# A helical minibinder against a Nocardioides M41 peptidase domain

The target is a peptidase M41 domain-containing protein from Nocardioides, and the sequence shown may be a single domain of it.

Target: MTSEGSIEKGRFVGERGPVPISPATAHHEAGHAMACEHFGLGWVIHAPNDEENFMGQTQPVRLGPPLEGFTLEDAVVIAMSGWAAECHHLGNWEDPYVREGAEHDFIELDALDEERRDPVTERAKALVDVEWKRVKEIADDMLRRFG

The binding site spans helices, strands and loops. At one end the target offers a largely nonpolar surface formed by P60, F70, L72, A75, I78 and A79. At the other, its H104 and I107 lie among the acidic D105, E108 and D110, near F54 and Q57.

The binder is a 63-residue miniprotein that lays helix 1 along this site, while helix 3 meets the region around the target's H104.

Starting binder: SPERNLVILALALFMARYIIRKRKAQGESPEEIVDKVIEKYGPKVPDENLEEFREGVEKMVAV

A model of the two together, with the target as the first chain:
Amino acid sequence: MTSEGSIEKGRFVGERGPVPISPATAHHEAGHAMACEHFGLGWVIHAPNDEENFMGQTQPVRLGPPLEGFTLEDAVVIAMSGWAAECHHLGNWEDPYVREGAEHDFIELDALDEERRDPVTERAKALVDVEWKRVKEIADDMLRRFG
Amino acid sequence: SPERNLVILALALFMARYIIRKRKAQGESPEEIVDKVIEKYGPKVPDENLEEFREGVEKMVAV
Repeated sequence: MTSEGSIEKGRFVGERGPVPISPATAHHEAGHAMACEHFGLGWVIHAPNDEENFMGQTQPVRLGPPLEGFTLEDAVVIAMSGWAAECHHLGNWEDPYVREGAEHDFIELDALDEERRDPVTERAKALVDVEWKRVKEIADDMLRRFG
Repeated sequence: SPERNLVILALALFMARYIIRKRKAQGESPEEIVDKVIEKYGPKVPDENLEEFREGVEKMVAV
């Protein structure tokens, strides 16, 4: 019998393309995936698609119905954990290039009332810090597959 | 519940990123992309949140 943790593992979908993903992108997507795991959701990371010219992408996958207690702020932490993991990897929380590349994460953050935004951002940073070993494991696996 | 509806909205927006980025890379117009995302994910979003969902999708497409 597998542990609860192994039931919540995600997977990678797609094949290595001719253009490798960057370490920054890998950590960004790994941040989303780690946060999904933290909240008991599965995840899928899609390979970059050269024919369609887009980067790899993390999608959460429900392992069952949404858990009681899973909140809007939790969902936004998942979104912001991509930005946070990329910043952590680069060692700069204020990198404007990372911020620009994370526009979709910040669009989800903006769905929160203004007073809730900074605390949720800090939650994502803290979660990435605490779970950095797991973020790195997923990112390394992604780089082996698509890098 | 209203909180559960917002959770569904946020997850639907997150899921929509794949379609948005793919179709932008294919050169589809913003209006076409929004329509496709609404077609695919709109049925999963509570009726009372559909306008909010459309607005979020439009913002994501504009990036």

All structures and binding outcomes here are computer predictions, and none has been measured. Each variant carries substitutions in the binder and is compared with the incumbent, the best design up to that point.

## The two ends of the interface

V7T changes a helix 1 valine that rests against the target's F70 and T71. The variant is predicted to bind far more tightly than the starting design. Threonine keeps those contacts, adds the target's P66 and L72, and hydrogen-bonds to the L72 backbone. Binder residues 3, 4 and 8 also gain contacts. Threonine has nearly the shape of valine but carries a hydroxyl, so it probably adds a polar anchor without spoiling the fit. V7T becomes the incumbent.

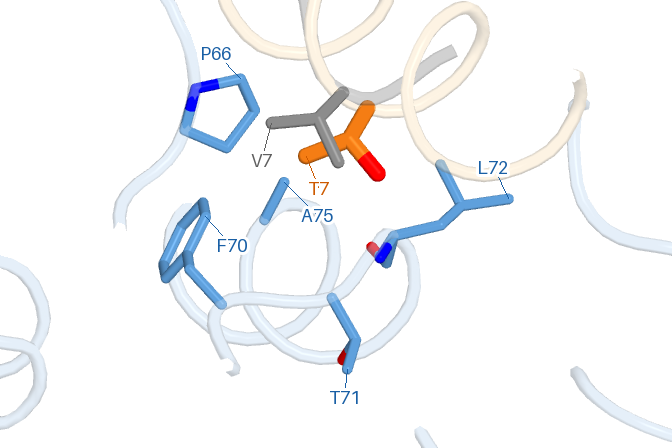
V7T beside the target's P66, F70, T71, L72 and A75, with the old side chain gray, the new one orange and target residues blue. Here and below, any dashes link polar atoms that lie close in one sampled model; only those that persist from model to model count as bonds in the text.

L11I/Y41L alters a helix 1 leucine that contacts the target's F70 and A75, and a helix 2 tyrosine that lies against its L63 and hydrogen-bonds to its Q59. The model suggests that the pair leaves affinity much lower than before. Isoleucine trades A75 for L63, while the new leucine loses the hydrogen bond and only grazes L63. Either the shifted branch point or the missing hydroxyl could be responsible.

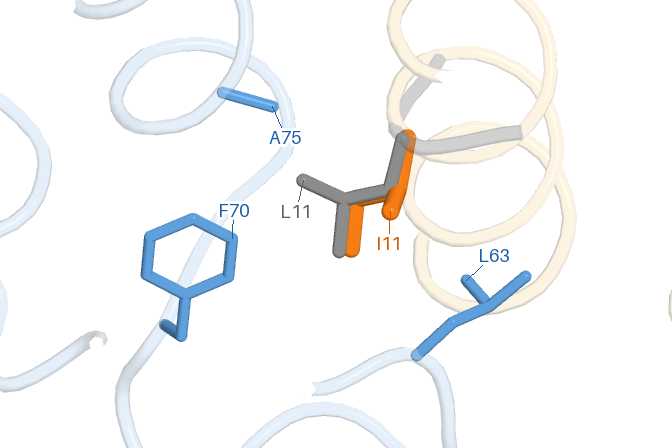
L11I with the target's L63, F70 and A75.

M60I replaces a helix 3 methionine that contacts the target's H104, I107 and E108 and makes a backbone hydrogen bond with H104. For this variant, predicted binding is lower. Isoleucine retains only I107, and the binder's R21 also loses H104. The long, flexible methionine probably spans a surface that a shorter, branched side chain cannot.

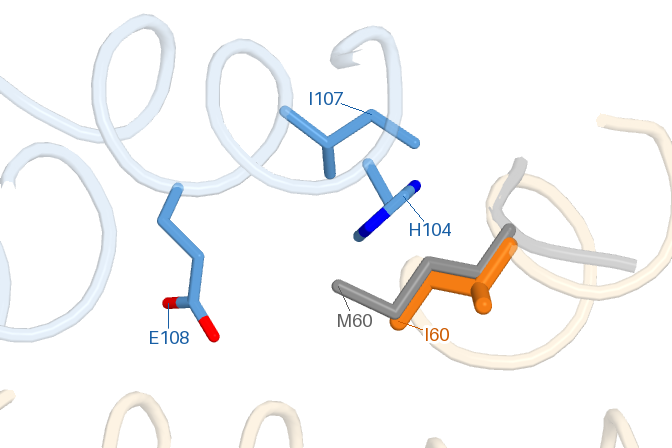
M60I with the target's H104, I107 and E108.

## Along helix 1

R4E reverses the charge of an arginine that lies against the target's P66 and hydrogen-bonds to its backbone. With R4E, modelled binding holds steady. Glutamate makes no lasting contact, and the binder's T7 also leaves P66, which suggests that this edge of the site contributes little. The incumbent stays.

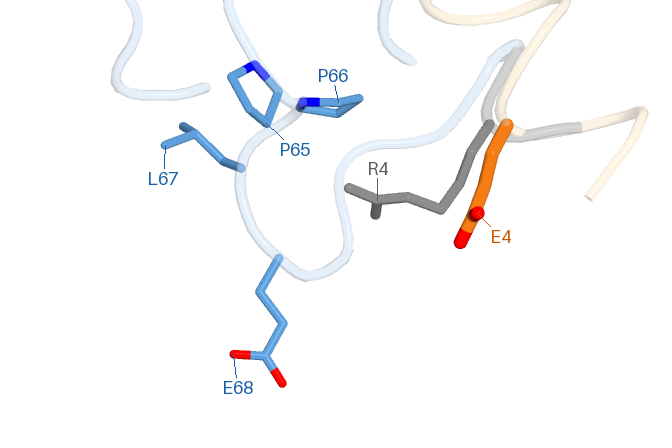
R4E near the target's P65, P66, L67 and E68.

F14L shrinks a central residue that sits against the target's H32, P60, I78 and A79 and makes a backbone hydrogen bond with E108. The predicted effect on binding is neutral. Leucine loses H32, keeps the rest and adds side-chain contact with E108, while a few contacts shift elsewhere. Nonpolar bulk appears to matter more here than an aromatic ring. The substitution is not retained.

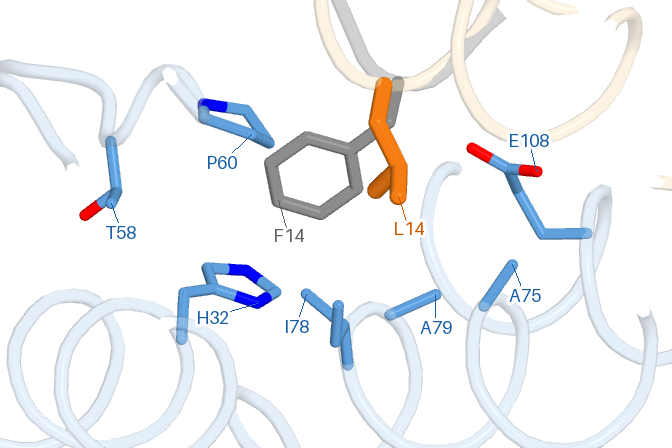
F14L among the target's H32, T58, P60, A75, I78, A79 and E108.

E3Q neutralizes a glutamate that touches the target's L72 and forms a salt bridge with its R116. With E3Q applied, binding is expected to be greatly reduced. The model no longer places the binder with confidence. Because glutamine is so close to glutamate in size, the lost charge pairing is the likeliest cause.

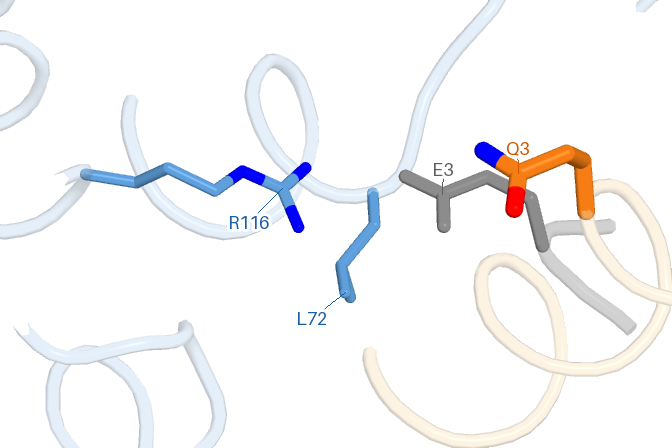
E3Q with the target's L72 and R116.

L13H puts a polar ring in place of a leucine that only brushes the target's E108. The variant is predicted to bind far more loosely than the incumbent. Histidine contacts E108 and hydrogen-bonds to it, but the binder's F14 loses its own bond to that residue, and its R17 and R21 lose contacts too. The new interaction may come at the expense of a better arrangement.

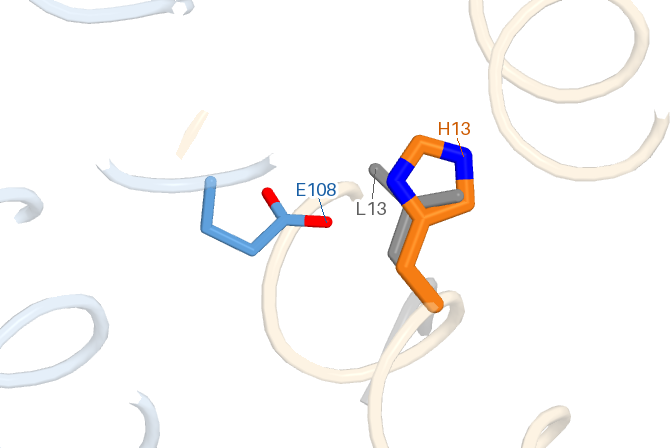
L13H beside the target's E108.

I8W enlarges an isoleucine that rests on the target's P66. The model suggests that it leaves affinity far lower. Tryptophan gives up P66 and makes only glancing contact with the target's R62. The broad ring may be hard to accommodate beside this loop, since loss of a P66 contact alone seems too small an explanation.

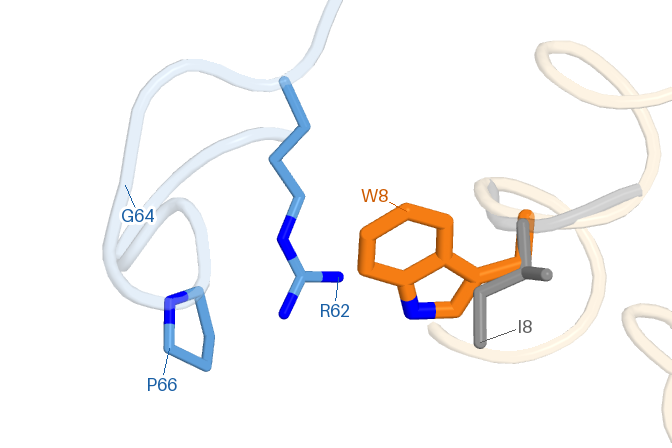
I8W near the target's R62, G64 and P66.

## Helix 3 and its partners in helix 1

R4L/K59I replaces the arginine on the target's P66 and a helix 3 lysine that just reaches its I107. For this pair, computed binding is much lower. Leucine finds no stable partner, isoleucine settles against I107, and the binder's M15 loses its backbone hydrogen bond with the target's Q59. Since R4E is tolerated, suspicion falls on removing a positive charge near the acidic patch, although K59I is not tested alone.

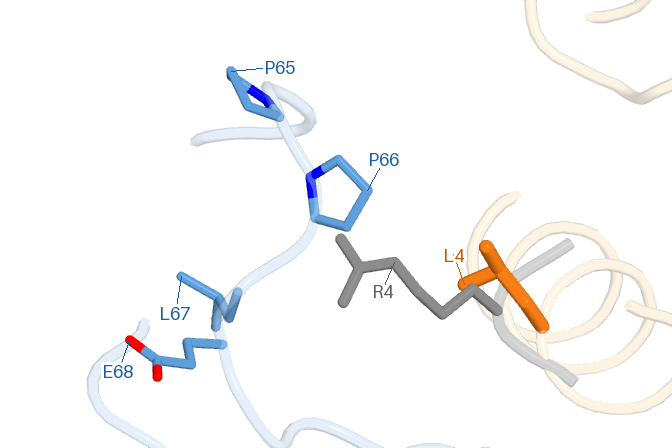
R4L near the target's P65, P66, L67 and E68.

K59I/M60A changes the same lysine and the methionine that spreads over the target's H104, I107 and E108. With both, predicted binding weakens sharply. Isoleucine again meets I107, but alanine keeps only the backbone hydrogen bond with H104. The result agrees with a need for reach at binder position 60, though the two effects cannot be separated.

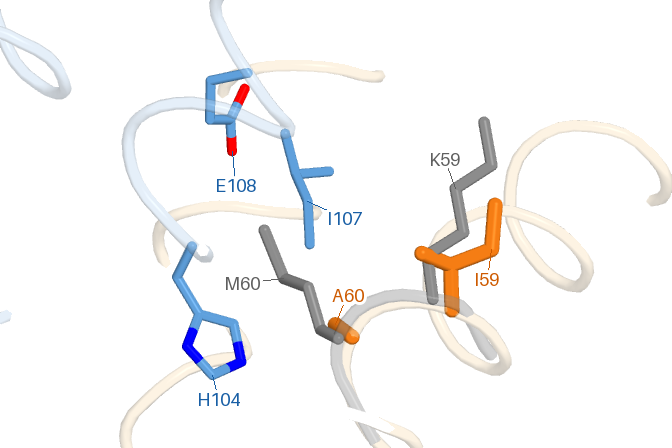
M60A and K59I with the target's H104, I107 and E108.

## The face and flanks of helix 1

E3A/L11N replaces the glutamate paired with the target's R116 and the leucine against its F70 and A75. The predicted effect on binding is strongly negative, and no reliable arrangement of the complex emerges. Alanine cannot form the salt bridge, and asparagine brings a polar amide to a nonpolar surface. Either could be enough.

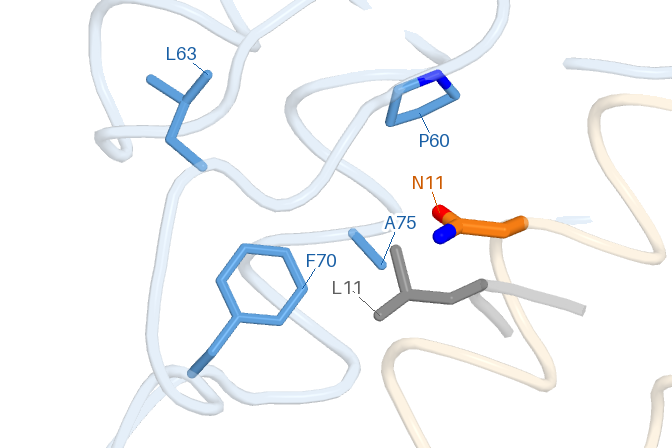
L11N with the target's P60, L63, F70 and A75.

I8F/L13F installs aromatic rings where isoleucine meets the target's P66 and leucine skims its E108. With the pair applied, binding is expected to be much reduced. The binder's placement becomes uncertain. Crowding is a plausible cause, as each position also responds poorly to a ring introduced alone.

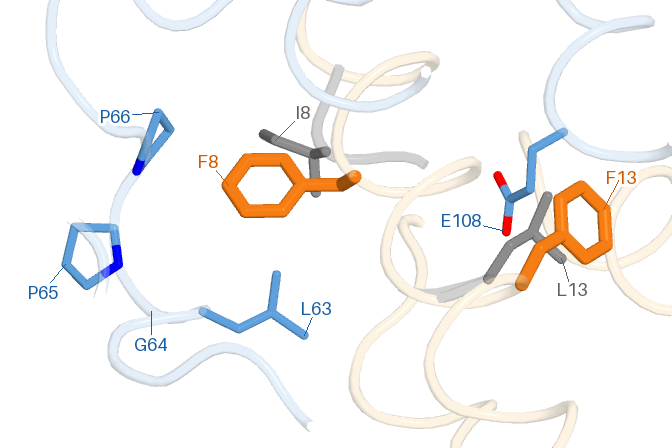
I8F and L13F with the target's L63, G64, P65, P66 and E108.

A12G removes a methyl group that lightly touches the target's L63. The variant is predicted to bind more loosely than the incumbent. Glycine makes no lasting contact, and binder residues 4, 7 and 8 lose interactions with the target's P66. Glycine favors helices much less than alanine does, so a less stable helix 1 may explain the result.

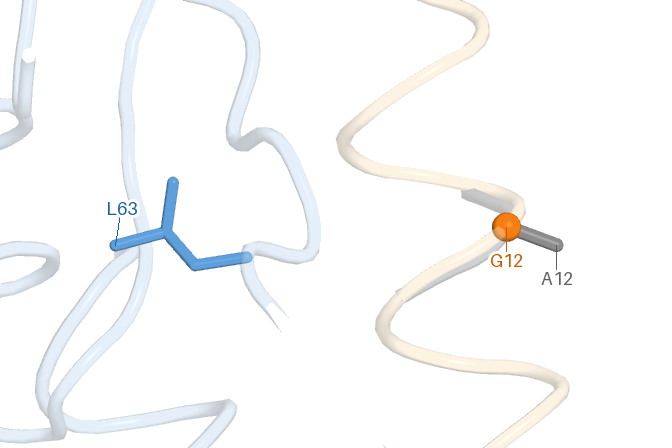
A12G beside the target's L63.

L13Y/F14Y changes the leucine at the edge of the target's E108 and the phenylalanine seated among its H32, P60, I78 and A79. The model suggests that affinity falls far below that of the incumbent, and it finds no dependable binding mode. A ring at position 13 is already suspect, and a hydroxyl at position 14 may be costly to bury.

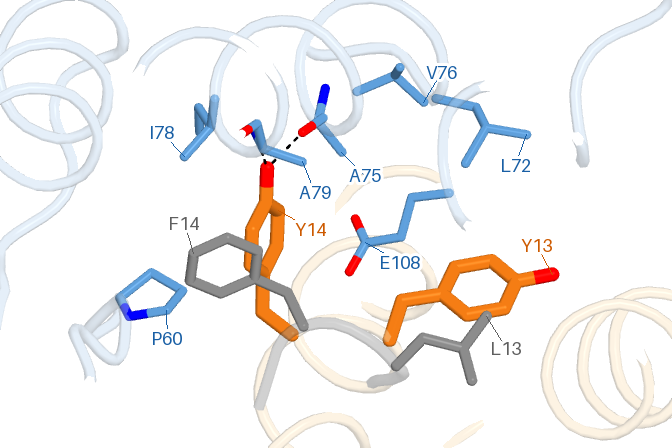
F14Y and L13Y with the target's P60, L72, A75, V76, I78, A79 and E108.

I8F/L13Y returns to the isoleucine on the target's P66 and the leucine near its E108. For this combination, predicted binding is much lower, again without a trustworthy placement. The tyrosine hydroxyl offers no evident rescue relative to I8F/L13F, consistent with both positions preferring aliphatic side chains.

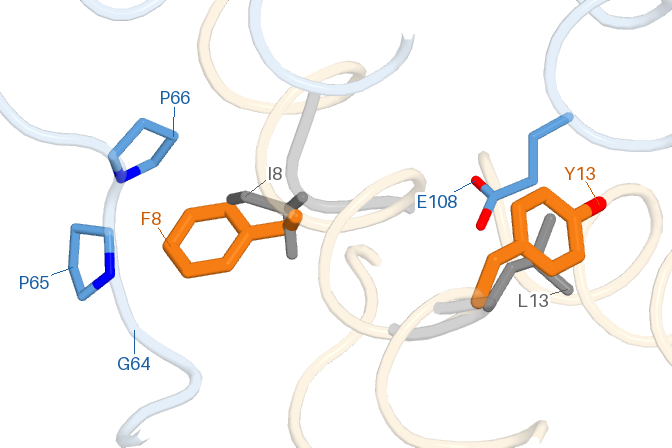
I8F and L13Y laid onto the incumbent's pose, with the target's G64, P65, P66 and E108.

## The polar region and its surroundings

R21K/K59R exchanges basic side chains at two positions. The helix 1 arginine contacts the target's F54 and H104 and hydrogen-bonds to Q57, while the helix 3 lysine only brushes I107. With the pair, modelled binding improves. K21 preserves the arginine's interactions and adds packing against Q57. R59 lies against I107 and forms a salt bridge with the target's D110, probably helped by arginine's longer reach. That bridge is an attractive explanation, but neither substitution is isolated. The gain comes even though the binder's T7 and I8 leave the target's P66. This variant, which also carries V7T, becomes the incumbent.

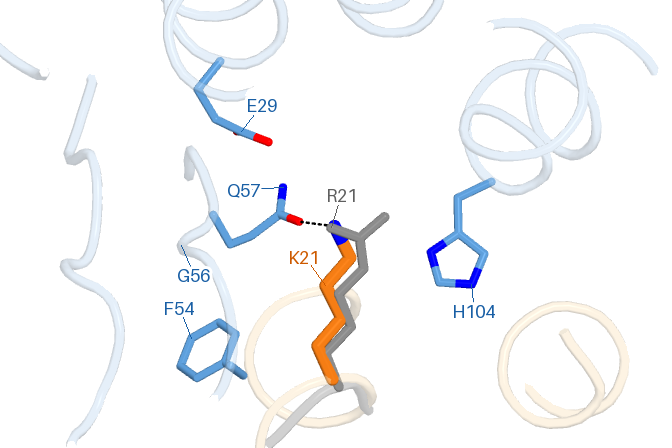
R21K with the target's E29, F54, G56, Q57 and H104.

L11M/M15D alters the leucine against the target's F70 and A75, and a methionine that covers its P60 and makes a backbone hydrogen bond with Q59. The predicted effect on binding is strongly negative, with no confident position for the binder. Aspartate would put a short, charged group against a nonpolar proline, though losing leucine's shape may also contribute.

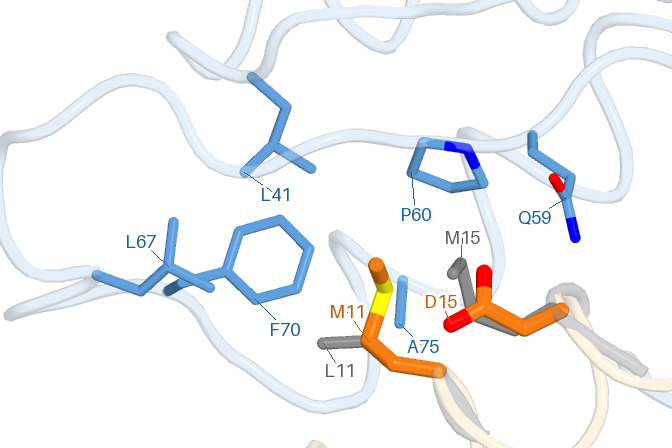
L11M and M15D laid onto the incumbent's pose, with the target's L41, Q59, P60, L67, F70 and A75.

I20Y replaces a helix 1 isoleucine that has no lasting contact with the target. With I20Y applied, binding is expected to be greatly reduced, and the model cannot settle on a complex. The contacts do not explain this, but the larger ring might disturb the binder's own packing.

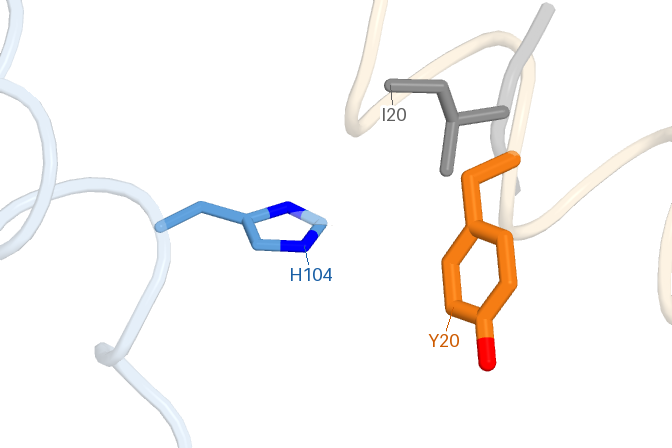
I20Y laid onto the incumbent's pose, with the target's H104.

E31D shortens a helix 2 glutamate that likewise makes no stable target contact. The variant is expected to bind on a par with the incumbent. Aspartate keeps the charge and also stays clear of the target, so the interface probably has little to respond to. The incumbent stands.

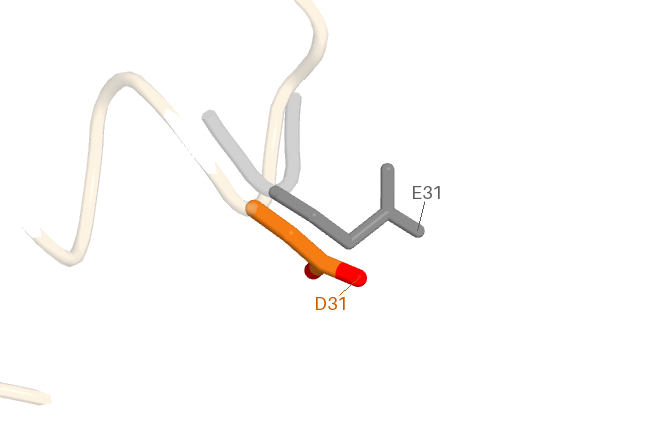
E31D, with no target residue close enough to be drawn.

## The interface as a whole

The best design is V7T/R21K/K59R. It is predicted to bind far better than the starting design, with a confidently modelled interface.

Final binder: SPERNLTILALALFMARYIIKKRKAQGESPEEIVDKVIEKYGPKVPDENLEEFREGVERMVAV

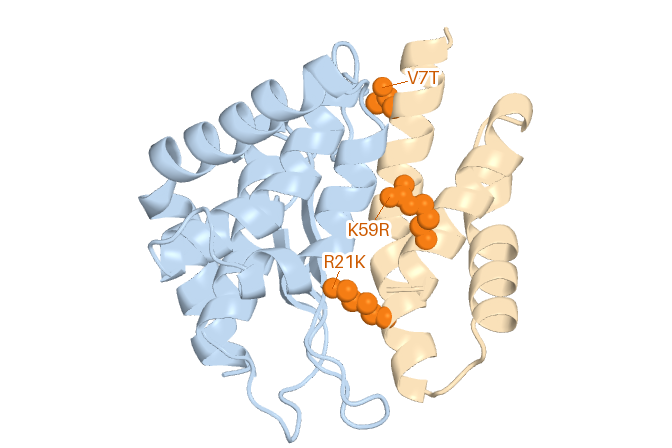
The final complex, with the target pale blue, the binder pale orange and the side chains that differ from the start as orange spheres.

At the nonpolar end of the site, the predictions favor threonine at binder position 7, bonded to the backbone of the target's L72, and a negative charge at position 3 for its R116. Position 14 accepts phenylalanine or leucine. The binder's L11 and M15 cover the target's F70, A75 and P60 and are best kept, although they are only changed in pairs.

At the acidic end, the favored binder has a long, flexible methionine at position 60, with lysine at 21 and arginine at 59 as a set. Its R17 forms salt bridges with the target's D105 and E108, and its Y18 lies against the target's H46, F54 and Q57, but neither is tested by substitution.

Binder positions 4 and 31 tolerate the acidic replacements tried. The predictions argue against rings at positions 8, 13 and 20, glycine at 12, a shorter side chain at 60 and loss of the charge at 3. They favor small adjustments that add a polar partner while preserving the existing fit.